Nanobody designs against a DUF6950 family protein

The target was a DUF6950 family protein from Enterobacterales, possibly just one domain of it.

Target sequence: MEIQVMNKRTRIQHLLAHAEEVLSKPYELGTNDCNIIVVRAIDILCDTEYTPIAYGQYSTVKDGLQIFKDNGYEDLEDLVSKHGVITEFPVIGDIMIDNLNASIVLNDVILAVNHTTKQFEVKRLSEYRDKVFYTIKG

Starting nanobody (VHH): DVQLVESGGGLVQPGGSLRLSCAASESISNIPLMAWYRQGPGEQRELVAVIWRNGITYYADSVKGRFTISRDNAKNMVYLLMSNLRPEDTAVYYCNRVDDGPWGQGTQVTVSS

Residues are numbered sequentially along each chain, not by an antibody scheme. The site on the target combined a helical stretch from R9 to S24, loop residues I92 and L106 to D108, and strand residues V109, E121, V122 and R124. The starting nanobody faced the helical stretch with all three CDRs, the strands with CDR2, and the loop around N107 with CDR3 and its framework.

All structures and outcomes here were computed, and none came from an assay. Each design made one or more swaps in the incumbent, the best sequence up to that point, and was compared with it.

The first design, W52F/I56Y in CDR2 plus D99E in CDR3, outperformed the start in silico. F52 gave up tryptophan's hydrogen bond to the backbone of target L16 but nestled among A19, E20, L23 and V122. Y56 kept isoleucine's contact with target L23 and also reached V122, hydrogen bonding to its backbone. E99 traded a salt bridge to target R9 and a hydrogen bond to Q13 for packing against I12, Q13 and L16. Better coverage of nonpolar surface may explain the gain, though no swap was isolated. All three were carried forward.

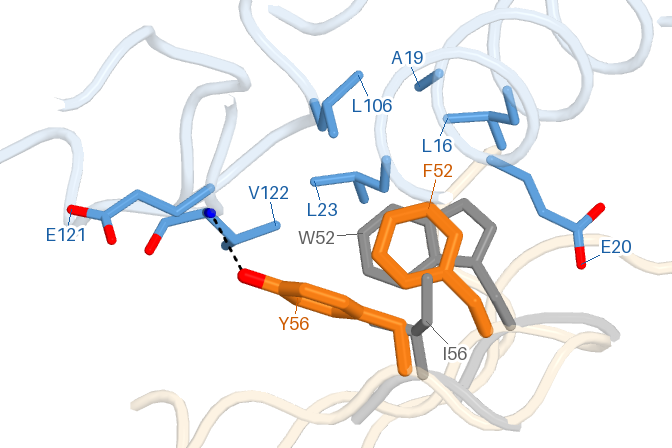
W52F and I56Y near target A19, E20, L23 and V122, with old side chains gray, new ones orange and target residues blue. Throughout, dashed lines are the polar contacts of just the one model drawn; some don't hold up in repeat predictions, and the text doesn't count them.

N54K in CDR2 ranked lower and was dropped. Both residues contacted target E20 and hydrogen bonded to it through their own backbone, but asparagine also bonded to the E20 backbone. Lysine lost that bond and formed no salt bridge in return, suggesting that a short, well-placed polar group mattered more here than an opposite charge.

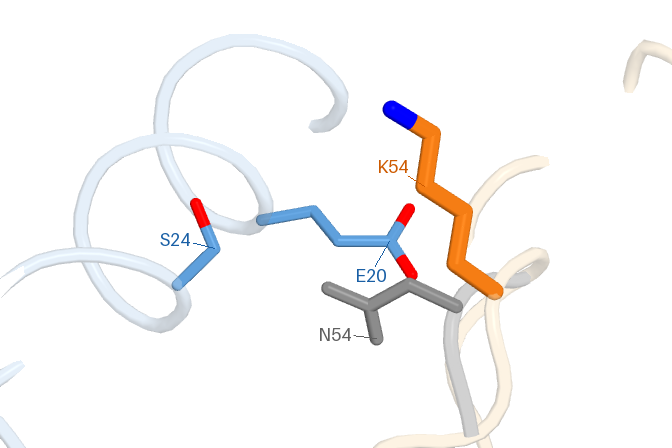
N54K beside target E20 and S24.

P32K/F52Y/D100Q, spanning all three CDRs, underperformed badly in silico and was discarded. In the incumbent, P32 rested on target L16 and A17, F52 lay against L23 and V122, and D100 formed a salt bridge with R9. The variant could not be placed reliably, so its contacts are unknown. Adding polar groups at nonpolar contacts and removing a charge pair are both plausible costs.

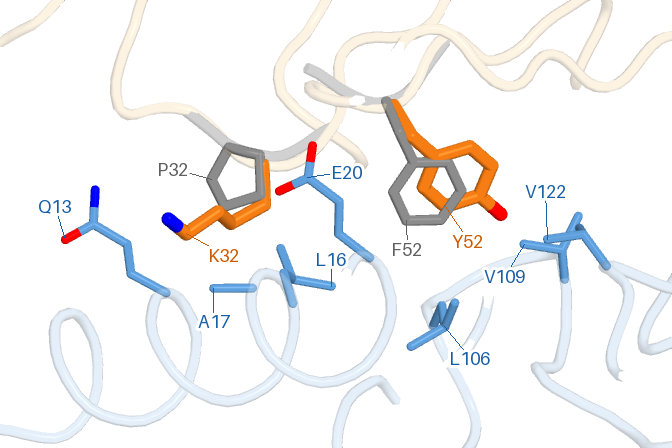
P32K and F52Y, laid onto the incumbent's pose, near target L16, A17, E20 and V122.

R53P in CDR2 was predicted to impair binding severely. Arginine had held target E20 with both a salt bridge and a backbone hydrogen bond. Proline, which has neither a charge nor a backbone NH, still touched E20 but made neither bond. Contacts from binder P32, Y37 and L47 were also lost, so the disturbance seems to have spread beyond the loop. R53 stayed.

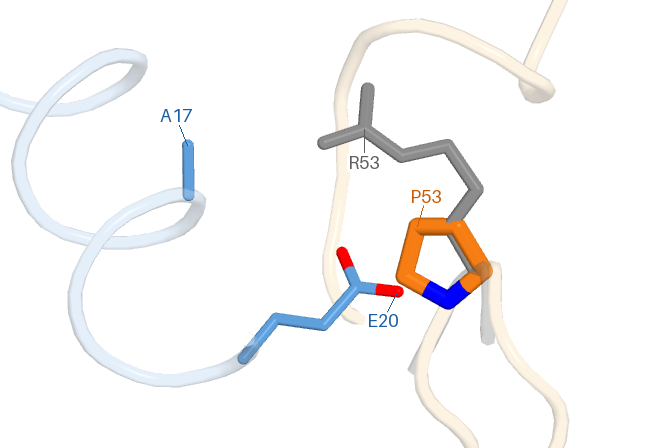
R53P beside target A17 and E20.

P32I in CDR1 with V98L in CDR3 ranked higher and became the incumbent. I32 retained proline's contacts with target L16 and A17 and extended to E20. L98 lay against target N107 as valine had, though without the backbone hydrogen bond in this model. Fuller coverage of the helix is a reasonable explanation, but either swap could have contributed.

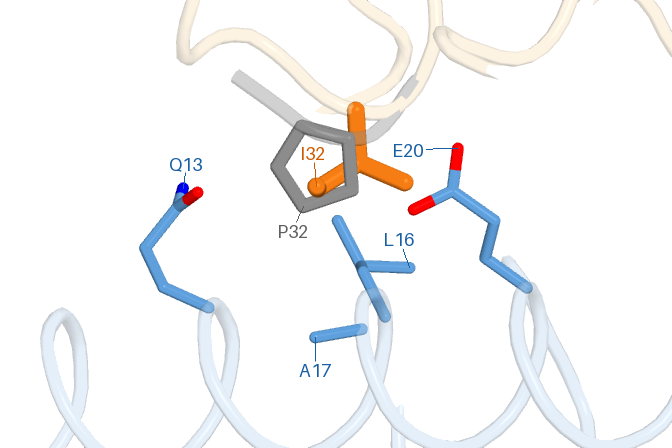
P32I facing target Q13, L16, A17 and E20.

Combining I32Q in CDR1 with F52L/Y58N in CDR2 gave a far lower ranking, and none was kept. Q32 retained only target E20, L52 retained only L23, and N58 merely grazed V122 and R124, where tyrosine had covered V109 and V122. The nanobody shifted, and its R53 and N54 lost their backbone hydrogen bonds to target E20. Thinning several hydrophobic contacts at once probably unseated it.

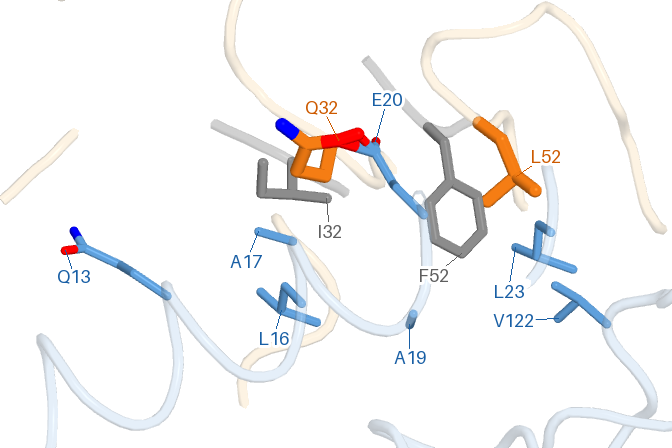
I32Q and F52L near target L16, A17, E20, L23 and V122.

F52M in CDR2 with R97Y in CDR3 underperformed by a wide margin in silico and was set aside. Methionine kept target E20 and L23 but lost V122, and binder R53 lost its backbone hydrogen bond to E20. Position 97 was marginal either way, brushing target Q13 before and N107 after. A flexible chain may have been a poor substitute for the flat ring, although R97Y cannot be cleared.

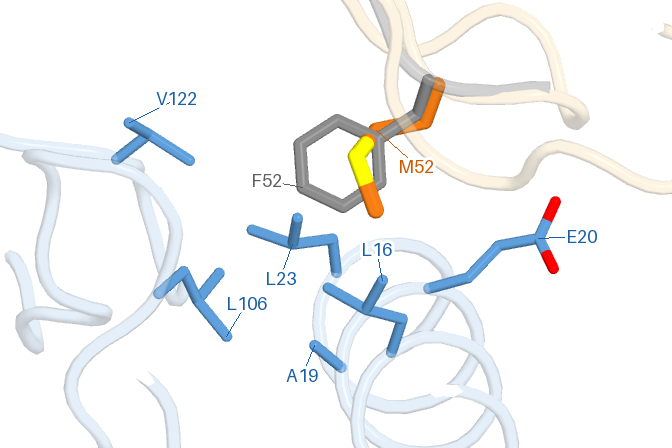
F52M among target A19, E20, L23 and V122.

E99Y in CDR3 left the ranking essentially unchanged. Glutamate had only skimmed target Q13 and L16, whereas tyrosine lay against I12, L16 and I92 and hydrogen bonded to Q13. The contacts do not explain why that extra reach brought no predicted gain, and the incumbent kept E99.

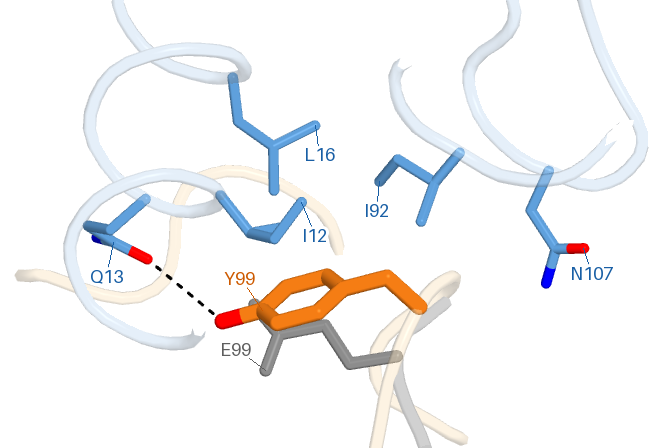
E99Y near target I12, Q13, L16 and I92.

For F52H/N54V, both in CDR2, the prediction was much poorer binding, and the incumbent stood. No trustworthy complex emerged. Histidine put a smaller, polar ring where phenylalanine had met target L23 and V122, while valine removed the amide available to bond with the E20 backbone. Either could have hurt.

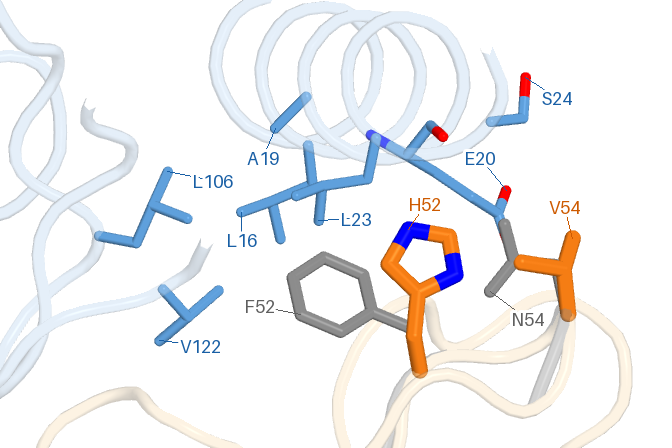
F52H and N54V, laid onto the incumbent's pose, near target E20, L23, S24 and V122.

L33V in CDR1 outperformed the incumbent in silico and replaced it. Valine contacted target L16 just as leucine had, and binder L98 gained a contact with target L106. The smaller side chain may have let its neighbors settle closer, but the contacts offer only a hint, since that same L106 contact had appeared with E99Y to no benefit.

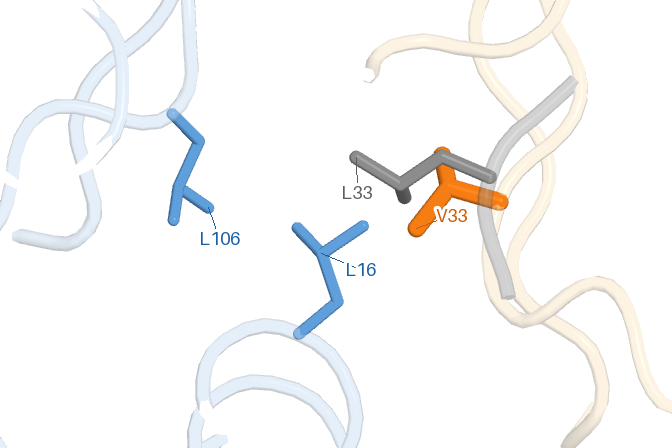
L33V near target L16 and L106.

Y56P in CDR2 with L98Y in CDR3 ranked far lower and was not retained. Proline kept target L23 but lost both the packing and the hydrogen bond at V122, and binder R53 lost its backbone bond to E20. Y98 actually did more than leucine, reaching target V109 and hydrogen bonding to the backbones of L106, D108 and V109. Damage to CDR2 may have outweighed those gains, though the swaps were not separated.

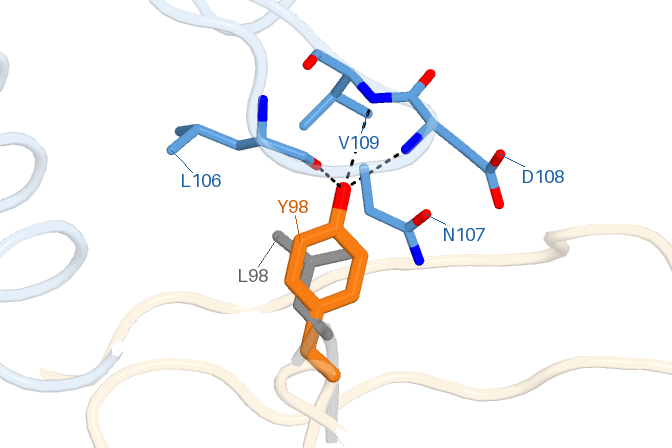
L98Y beside target L106, N107, D108 and V109.

Y58W in CDR2 performed about the same in silico, so tyrosine stayed. Tryptophan preserved the contacts with target V109 and V122 and added R124, while binder Y37 lost its hydrogen bond to target D108. Either aromatic ring appeared sufficient to cover the two valines.

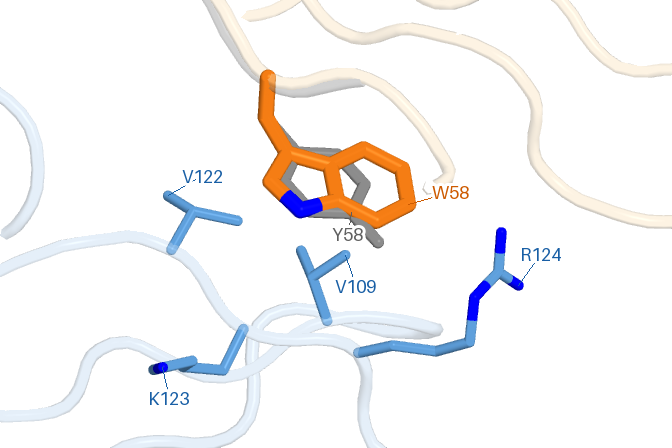
Y58W near target V109, V122 and R124.

Y58P in CDR2 paired with L98F in CDR3 was predicted to impair binding and was dropped. Proline held on to target V122 but no longer reached V109. F98 picked up V109 while keeping leucine's contacts with L106 and N107, including the backbone hydrogen bond. Covering V109 from CDR3 perhaps could not make up for the missing ring at 58.

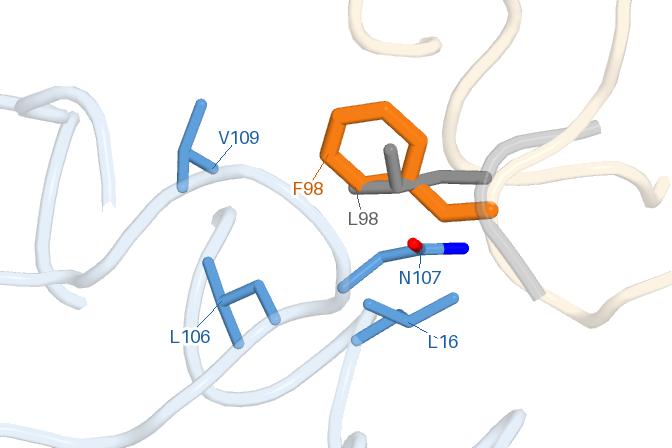
L98F near target L106, N107 and V109.

I32Y in CDR1 with F52V in CDR2 ranked far below the incumbent, which remained in place. Y32 lost target L16 and A17, keeping only E20. V52 made only glancing contact with target L23, where phenylalanine had also engaged A19, E20 and V122. Binder V33 left target L16 as well. New hydrogen bonds to target N107 apparently could not compensate for losing so much of the helix.

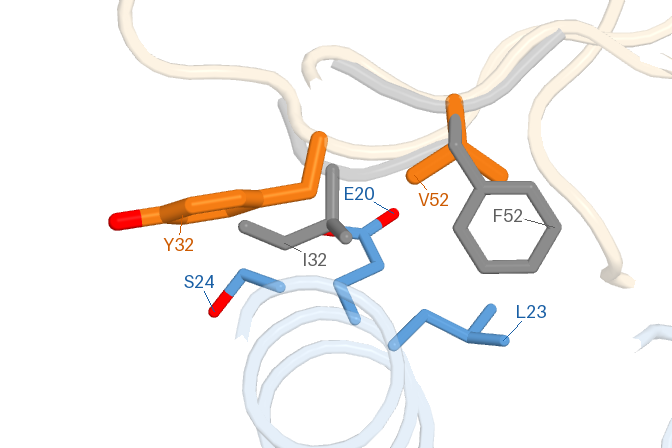
I32Y and F52V near target E20, L23 and S24, with the old binder laid onto the new pose.

F52L/Y58E in CDR2 plus L98S in CDR3 heavily underperformed in silico and was discarded. Its placement was too uncertain to read contacts from. The swaps removed both rings flanking target V122, put a charge where Y58 had covered V109, and shrank the side chain that met L106, so lost hydrophobic packing is a likely cause.

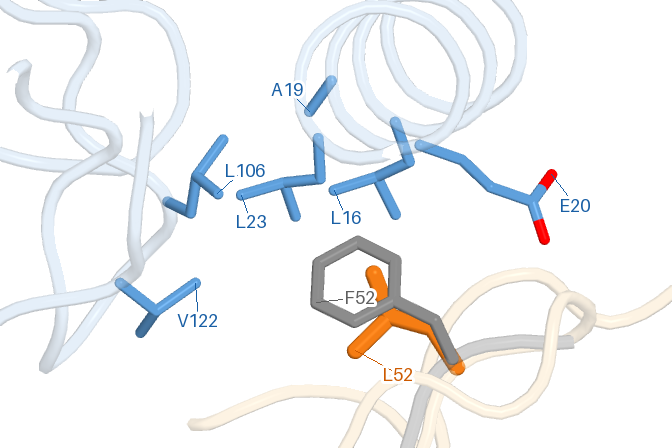
F52L, laid onto the incumbent's pose, among target A19, E20, L23 and V122.

I32L in CDR1 with L98V/E99R in CDR3 also ranked far lower and was not kept. The model found no dependable arrangement for it. In the incumbent, I32 lay on target L16, A17 and E20, L98 met L106 and N107, and E99 was peripheral. Valine at 98 had been tolerated earlier, which points tentatively to the altered branching at 32 or a new positive charge near target R9.

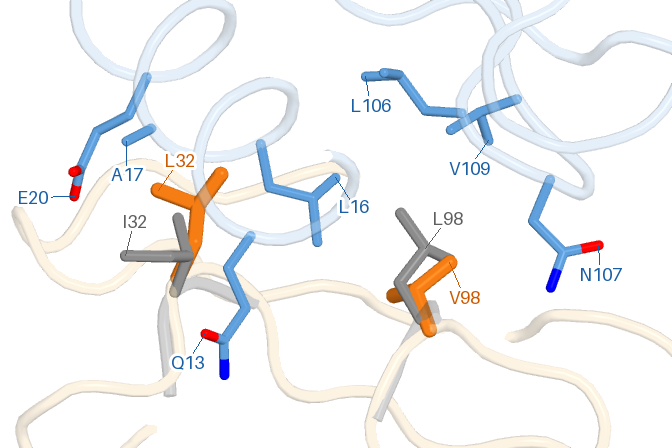
I32L and L98V, laid onto the incumbent's pose, near target L16, A17, E20, L106 and N107.

Y58R in CDR2 underperformed in silico, leaving Y58 in place. Arginine formed a salt bridge with target E121 and both touched V122 and bonded to its backbone, but it gave up V109, and binder V33 lost target L16. Together with the neutral result for tryptophan, this suggests that aromatic cover of the valines was worth more than added polar bonds.

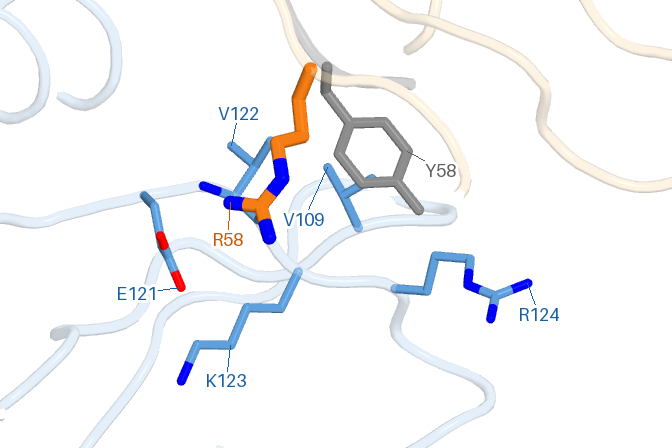
Y58R near target V109, E121, V122 and R124.

The best design overall carried P32I/L33V/W52F/I56Y/V98L/D99E. It ranked far higher than the start, and its interface was predicted with confidence.

Final sequence: DVQLVESGGGLVQPGGSLRLSCAASESISNIIVMAWYRQGPGEQRELVAVIFRNGYTYYADSVKGRFTISRDNAKNMVYLLMSNLRPEDTAVYYCNRLEDGPWGQGTQVTVSS

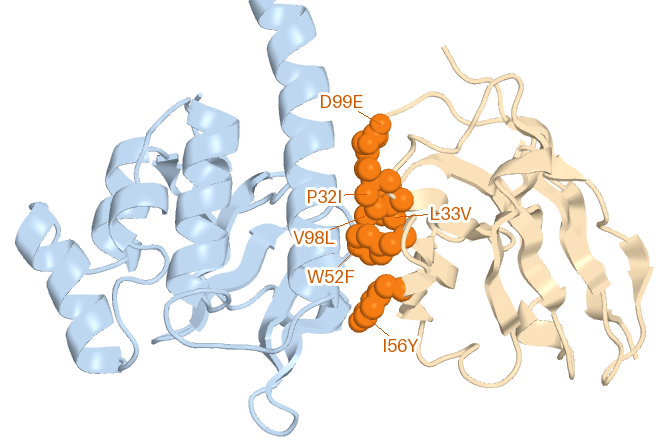
The final complex, with the target pale blue, the binder pale orange and side chains that differ from the start as orange spheres.

For this target, the predictions favor a binder that covers the nonpolar surface from L16 to L23 and across V109 and V122 while gripping E20. CDR2 carries most of that. It wants phenylalanine at 52, tyrosine at 56 to reach the target's V122 backbone, and tyrosine or tryptophan at 58. Every design that replaced F52 ranked far lower, although each also carried other swaps. Between the rings, R53 and N54 supply the salt bridge and hydrogen bonds to target E20.

Around that core, the favored residues are compact and aliphatic: I32 and V33 against target L16, and L98 against L106 and N107, with framework Y37 and L47 meeting target D108. Position 99 accepted glutamate or tyrosine about equally. The predictions argue against proline at 53, lysine at 54 and arginine at 58, and, less directly, against proline at 56 or 58 and polar or bulky side chains at 32. Above all, they discourage giving up packing on the target's helix and strands for extra polar bonds elsewhere.